The starting design is a nanobody modelled against the biotin carboxyl carrier protein of acetyl-CoA carboxylase from Bacillota. Its CDR3 loop runs alongside a target strand, backbone to backbone, while CDR1 and CDR2 rest on a neighbouring patch. All structures and outcomes here are computed predictions, and real binding may differ.

Target: MLNTAEIIEIIKAVDQSSIQHFELEQASIRLTINKQAATVRQLPEATEAKPESLPARADDLPKREQTVQPAPEQEALQEIVAPMLGTFYAAAEPGGEPLVKVGQTVTAGTVVCVLEAMKLFNEIAAGVDGEIVDVLVSNEEFVEYGQPLFLVKRKP

Starting nanobody: EVQLVESGGGVVQPGGSLRLSCAASGFTFPIPYEYWYRQAAGIERELIASISDAGFTRYVKSVKGRFTISRDNSENTMYLQMNSLRAEDTGLYYCAKVAASDDYGGGGQRELTLYWGQGTLVTVSS

Structure prediction before any mutation:
Amino acid sequence: MLNTAEIIEIIKAVDQSSIQHFELEQASIRLTINKQAATVRQLPEATEAKPESLPARADDLPKREQTVQPAPEQEALQEIVAPMLGTFYAAAEPGGEPLVKVGQTVTAGTVVCVLEAMKLFNEIAAGVDGEIVDVLVSNEEFVEYGQPLFLVKRKP
Amino acid sequence: EVQLVESGGGVVQPGGSLRLSCAASGFTFPIPYEYWYRQAAGIERELIASISDAGFTRYVKSVKGRFTISRDNSENTMYLQMNSLRAEDTGLYYCAKVAASDDYGGGGQRELTLYWGQGTLVTVSS
């Protein structure tokens, strides 16, 4: 049974030899190594009269006819946008802990950030139930009205 | 039709490096947000890095300073350079990209769709 250490040893051995192309296939493992030849086709006829019996490799190389790829997975998202211009803060106060992070579940009333304009601090609620997928702005970044701040995966 | 194809995964020793690629087709440009996620066995996918159409990048704490997301718009390809790899970085790495429908105004921007690639396996093992 090949493990990671044995595979690395095979790679080193192939790297140190004059083999240009190496394939190994076992029940659960397929390994293919290609080397750039230092010279053209200098395969020194590797084996000095040793017939190598190539075992029953996969007929087409394990590239198999390309298992039909399943349809791309997709998810519906919703943006939380800035209801006003101002400076974005991820925490309720400077230096505090972020109000939300990626992966966190929020509800419509969850405060997700604070926007400061003219020394007034406005808490911004998520406005939607779901899970935070991304935070689109950096702490202390200026944002404009309507600018996306967060991406949320809505709950069904 | 939208298609995302990851590549570049493999087996590497701790402390090693890998560079992942995500080739995309079928998207309307510009692509607003592009992501790398990873999924360890028995754990849900987690976001690890993002890049916007303006080039702003973000990383989770566990990878910040070790991973770098980038993209090549001329090749429509996103990359993740992974350095100083650790055993806990083992998992399936997915690229994901947001497709926006046409501009629709009113009621906010609600019809975004996140598309996923099939993933590329990264194994960090001694």
């Amino acid at each position: 049974m090949l493990n990671t250490a044995e595979i690395i040893e095979i790679i080193k051995a192939v790297d140190q030899s004059s083999i240009q192309h190496f394939e190994l296939e076992q029940a659960s493992i397929r390994l293919t190594i290609n080397k750039q030849a230092a010279t053209v086709r200098q395969l020194p006829e590797a084996t000095e009269a040793k017939p190598e019996s190539l075992p029953a490799r996969a007929d087409d190389l394990p590239k198999r006819e390309q298992t039909v790829q399943p349809a791309p997975e997709q998810e519906a998202l919703q943006e939380i946008v800035a209801p006003m211009l101002g400076t974005f803060y991820a925490a309720a106060e400077p230096g505090g802990e972020p109000l939300v992070k990626v992966g966190q579940t929020v509800t419509a009333g969850t405060v997700v950030c604070v926007l400061e304009a003219m020394k007034l601090f406005n808490e911004i609620a998520a406005g939607v139930d779901g899970e935070i997928v991304d935070v689109l702005v950096s702490n202390e970044e200026f944002v404009e009205y309507g600018q996306p701040l967060f991406l949320v995966k809505r709950k069904p | 039709e939208v298609q995302l194809v990851e590549s570049g995964g493999g087996v590497v020793q701790p402390g090693g490096s890998l560079r992942l690629s995500c080739a995309a087709s079928g998207f309307t440009f510009p692509i607003p947000y592009e992501y790398w996620y990873r999924q360890a066995a028995g754990i849900e996918r987690e976001l690890i890095a993002s890049i916007s159409d303006a080039g702003f990048t973000r990383y989770v704490k566990s990878v910040k300073g070790r991973f770098t997301i980038s993209r090549d718009n001329s090749e429509n390809t996103m990359y993740l350079q992974m350095n100083s790899l650790r055993a806990e970085d083992t998992g399936l790495y997915y690229c994901a990209k947001v497709a926006a429908s046409d501009d629709y105004g009113g009621g906010g921007q609600r019809e975004l769709t996140l598309y996923w690639g099939q993933g590329t396996l990264v194994t960090v093992s001694s």

Numbering is sequential along each chain, without an antibody scheme, and residues are the nanobody's unless marked as the target's. Leu112, Leu114 and Trp116 pair with the backbones of target Leu77, Glu75 and Glu73. Each design modifies the baseline, the best design so far.

What do Arg58 to Val and Leu114 to Tyr do together? Arg58, in CDR2, hydrogen-bonds to the backbones of target Val135 and Leu136, while the Leu114 side chain rests on target Leu77.

Result: The modelled interaction gets weaker, and no reliable pose emerges. Valine cannot supply arginine's hydrogen bonds, though either substitution could be responsible.

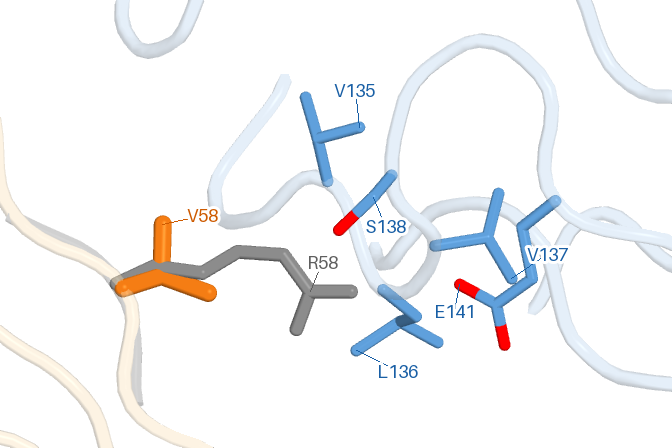
Arg58 to Val near target Val135 and Leu136, with the old side chain gray, the new one orange and target residues blue. Here and below, any dashes link polar atoms that lie close in one sampled model; a bond that most other predictions lack is treated as absent in the text.

How about Tyr33 to Val with Arg58 to Leu? Tyr33, in CDR1, lies against target Leu136 and Leu151, sharing the former with Arg58.

Result: The pair is predicted to destabilize the complex, leaving its arrangement uncertain. Less hydrophobic coverage or lost hydrogen bonding could explain it.

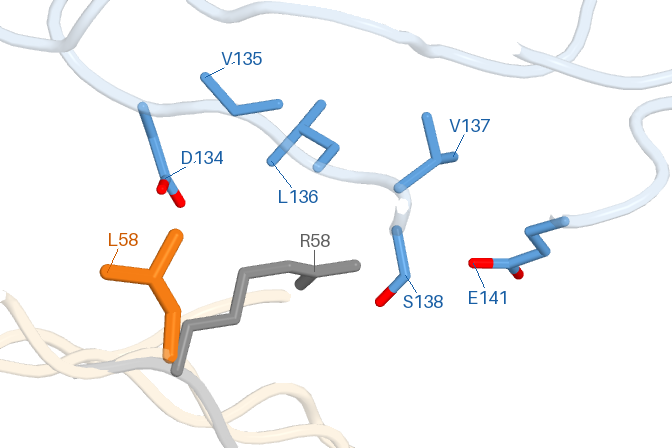
Arg58 to Leu beside target Asp134, Val135 and Leu136.

What follows from Gly107 to Asn, at a CDR3 position without steady target contact?

Result: The modelled interaction gets stronger, and this design becomes the baseline. Asn107 makes no lasting contact either, but the pose shifts and Val98 meets target Leu77. Replacing flexible glycine may favor a different loop shape.

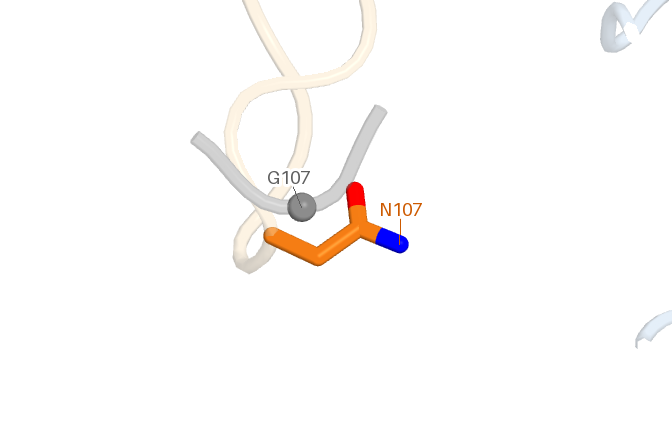
Gly107 to Asn, with no target residue close enough to show.

What about Tyr35 to Val with Leu114 to Glu? Tyr35, in CDR1, hydrogen-bonds to target Asp134 and touches target Leu151, while Leu114 covers target Leu77.

Result: The modelled interaction gets much weaker, with no dependable pose. Plausible costs are the missing tyrosine contacts and a negative charge beside target Leu77 and Glu75.

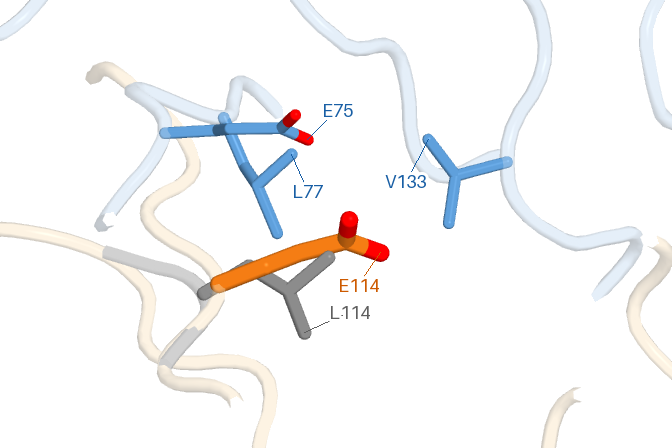
Leu114 to Glu near target Glu75 and Leu77.

How does the complex respond to Leu112 to Ala and Leu114 to Tyr? Both leucines lean on target Leu77, and Leu112 also reaches target Glu79.

Result: These substitutions are predicted to destabilize it, and the nanobody cannot be placed confidently. Alanine may leave a gap, or tyrosine may crowd the strand.

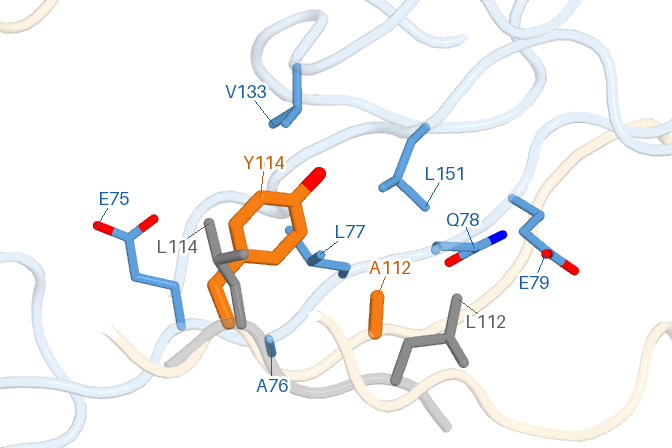
Leu112 to Ala and Leu114 to Tyr along target Glu75 through Glu79.

What if Arg58 to Leu accompanies Tyr115 to Phe? Arg58 bonds to the target backbone, and Tyr115, in CDR3, hydrogen-bonds to target Gln74.

Result: A much weaker interaction is predicted, without a trustworthy pose. Both substitutions remove hydrogen-bonding groups, a possible cause.

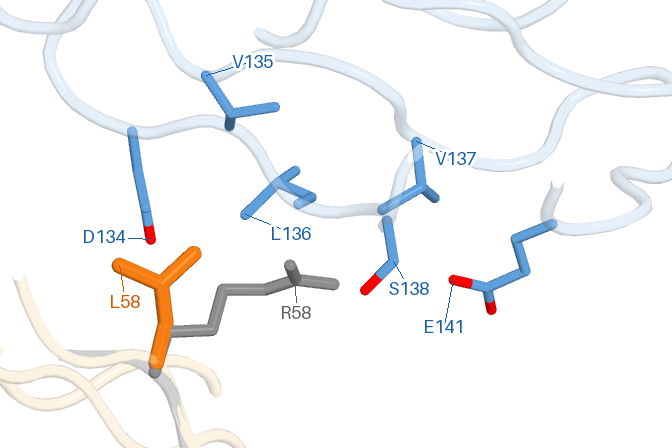
Arg58 to Leu near target Val135, Leu136 and Val137.

What comes of Phe56 to Arg with Gln109 to Gly? Phe56, in CDR2, has no consistent partner, while Gln109, in CDR3, hydrogen-bonds to target Gln78.

Result: The pair is predicted to stabilize the complex and joins the baseline. Both new residues only graze the target. In the shifted pose, Asn107 hydrogen-bonds to target Gln78 and the backbones of target Glu79 and Ala126, while Arg58 releases target Leu136 and Val98 leaves target Leu77. Glycine may let the loop settle closer, although Arg56 could also contribute.

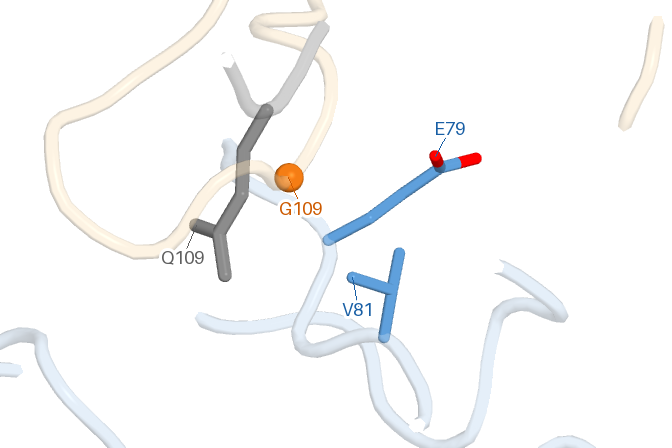
Gln109 to Gly beside target Glu79 and Val81.

How do Gly106 to Ile and Arg110 to Leu fare in CDR3? Gly106 brushes target Gln78. Arg110 lies against target Glu79, pairing backbones and forming a salt bridge.

Result: The modelled interaction gets far weaker, and the pose is unresolved. Leucine's inability to form that bridge is one likely factor.

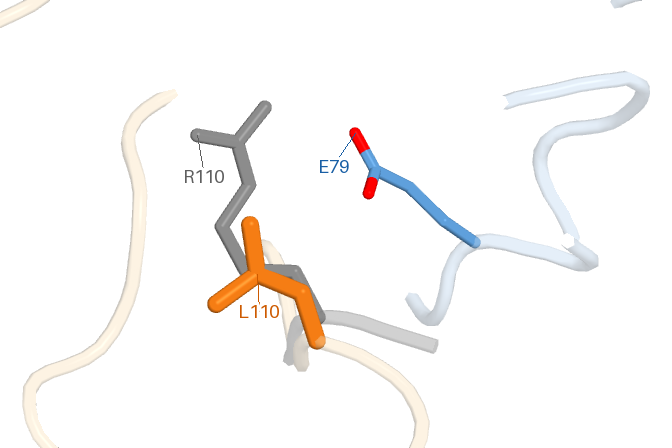
Arg110 to Leu beside target Glu79.

And Arg110 to Tyr alone, replacing that same partner of target Glu79?

Result: This is predicted to destabilize the complex greatly. No reliable contacts can be read, but leucine and tyrosine both lack a positive charge, suggesting that charge matters here.

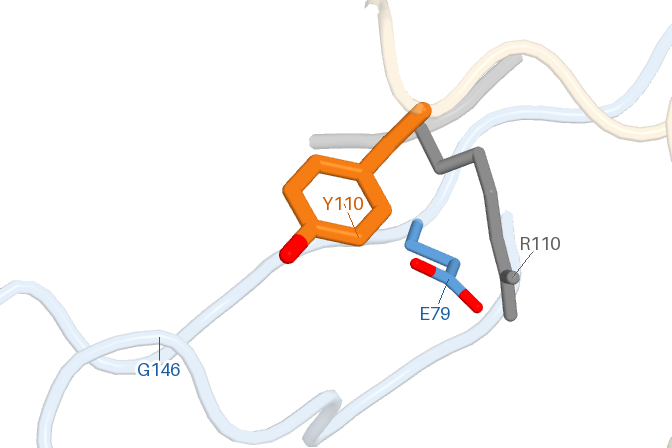
Arg110 to Tyr near target Glu79 and Gly146.

What does Gly109 to Tyr do, where glycine skims target Gln78, Glu79 and Val81?

Result: The modelled interaction weakens sharply. Tyrosine rests on target Gln78, but the pose moves and Asn107 loses its hydrogen bonds to the target. The ring probably displaces the loop.

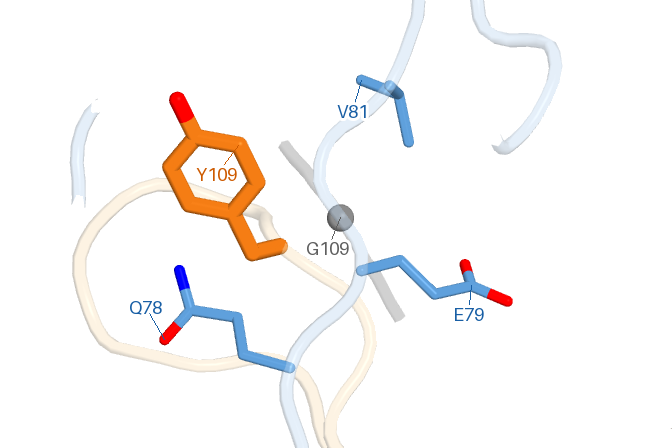
Gly109 to Tyr near target Gln78, Glu79 and Val81.

What happens with Gly106 to Lys and Gly109 to Arg, where both glycines lightly touch target Gln78?

Result: The predicted interaction is weaker. Arg109 contacts target Gln78, Lys106 finds no steady partner, and Asn107 again loses its bonds as the pose shifts. This too suggests limited room at position 109.

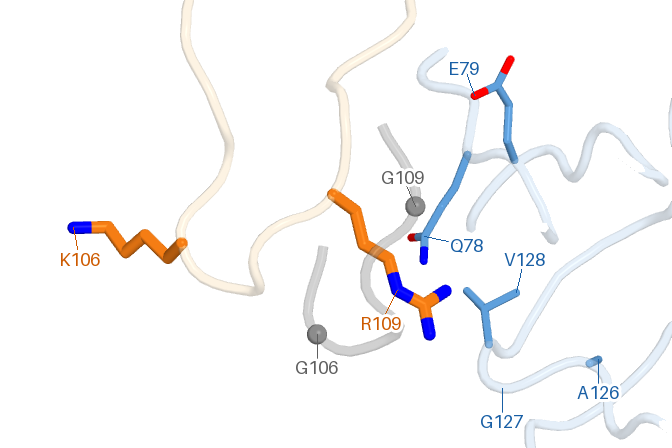
Gly106 to Lys and Gly109 to Arg near target Gln78, Glu79 and Ala126.

What is the effect of Leu114 to Asn with Tyr115 to Leu? The old side chains contact target Leu77 and Gln74, respectively.

Result: Predicted stability is about the same, and the baseline stays. Asn114 still touches target Leu77, but its backbone pairing disappears in a shifted pose, as does the bridge from framework Arg45 to target Glu73. Leu115 only grazes target Gln74. New contacts, Val98 with target Leu77 and Leu112 with target Gln78, may compensate.

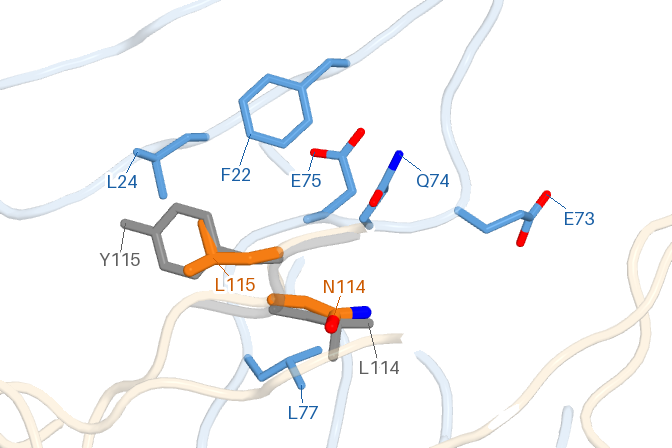
Leu114 to Asn and Tyr115 to Leu near target Gln74, Glu75 and Leu77.

What about Arg58 to Lys with Gly106 to Ile? Arg58 now forms a salt bridge with target Asp134 and bonds to the backbone of target Val135, while Gly106 brushes target Gln78.

Result: The modelled interaction gets stronger, giving a new baseline. The pose shifts, yet both new residues keep their predecessors' contacts, so these do not explain the gain.

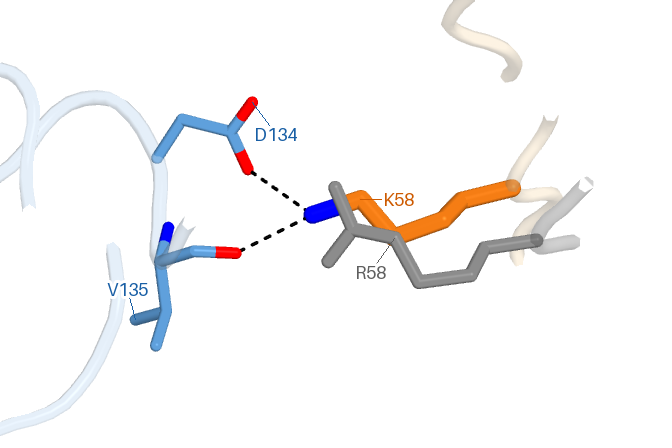
Arg58 to Lys beside target Asp134 and Val135.

How do Ala54 to Gly in CDR2 and Tyr104 to Ser in CDR3 play out, given that neither old residue steadily touches the target?

Result: Together they are predicted to destabilize the complex. Neither gains a contact, but the pose changes and Asn107 loses its bonds to target Gln78 and Glu79, suggesting an indirect effect on loop shape.

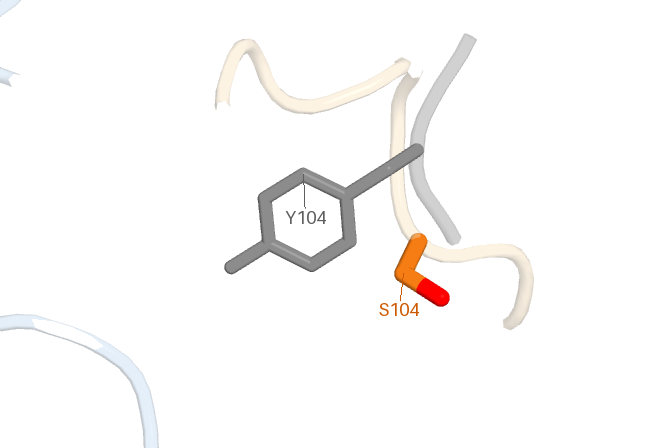
Tyr104 to Ser, with no target residue near enough to draw.

What do Ser52 to Asp and Glu111 to Ser bring? Ser52, in CDR2, lacks a steady target contact, while Glu111, in CDR3, forms a salt bridge with target Arg154.

Result: The modelled interaction gets weaker. Ser111 hydrogen-bonds to target Gln78 instead, Asp52 stays unengaged, and Arg56 loses a hydrogen bond to target Ser138. The lost bridge or the added CDR2 charge could be responsible.

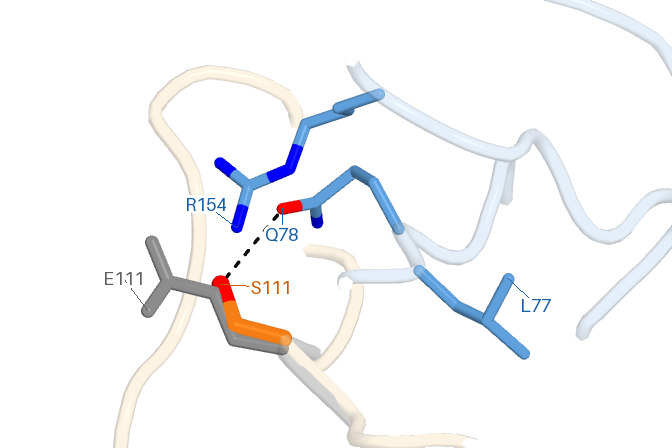
Glu111 to Ser near target Gln78 and Arg154.

What if Glu111 to Ser comes with Val98 to Ala? In the baseline, Glu111 pairs with target Arg154 and Val98, in CDR3, touches target Leu77.

Result: The modelled interaction is essentially unchanged, so the baseline stands. Ser111 again bonds to target Gln78, and Ala98 scarcely reaches target Leu77. As the pose shifts, extra packing by Ile106, Leu112 and Leu114 may offset losses that include Asn107's bonds. The Glu111 bridge thus looks dispensable here, casting suspicion on Asp52 in the previous design.

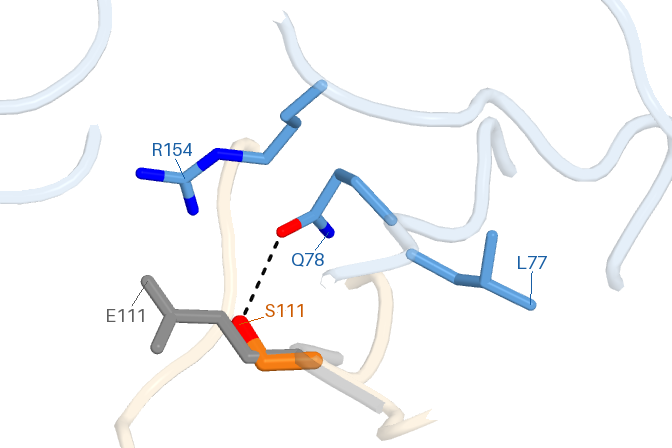
Glu111 to Ser beside target Leu77, Gln78 and Arg154.

The best design carries Phe56 to Arg, Arg58 to Lys, Gly106 to Ile, Gly107 to Asn and Gln109 to Gly. Its modelled interaction is much stronger than the starting design's, with moderate confidence in the interface.

Final nanobody: EVQLVESGGGVVQPGGSLRLSCAASGFTFPIPYEYWYRQAAGIERELIASISDAGRTKYVKSVKGRFTISRDNSENTMYLQMNSLRAEDTGLYYCAKVAASDDYGINGGRELTLYWGQGTLVTVSS

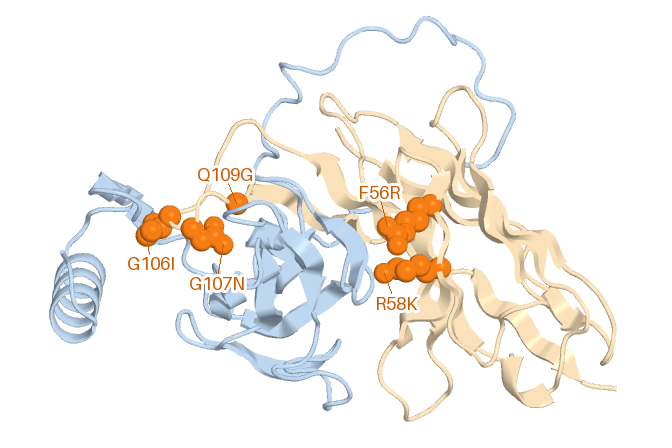
The final complex, with the target pale blue, the nanobody pale orange and substituted side chains as orange spheres.

The predictions favor a binder that pairs with the target strand from Glu73 to Glu79 through Arg110, Leu112, Leu114 and Trp116, with hydrophobic side chains over target Leu77. Tyr33 and Tyr35 add aromatic packing and hydrogen bonds, though neither is tested alone. Positive charges suit this acidic surface: Arg110 faces target Glu79, Lys58 faces target Asp134, and Arg56 faces target Glu141. Within CDR3, the predictions prefer polar Asn107 and tiny Gly109, while positions 111, 114 and 115 tolerate some change. They argue against an uncharged residue at 110, bulk at 109 and, on the evidence of paired substitutions only, hydrophobic replacements at 58.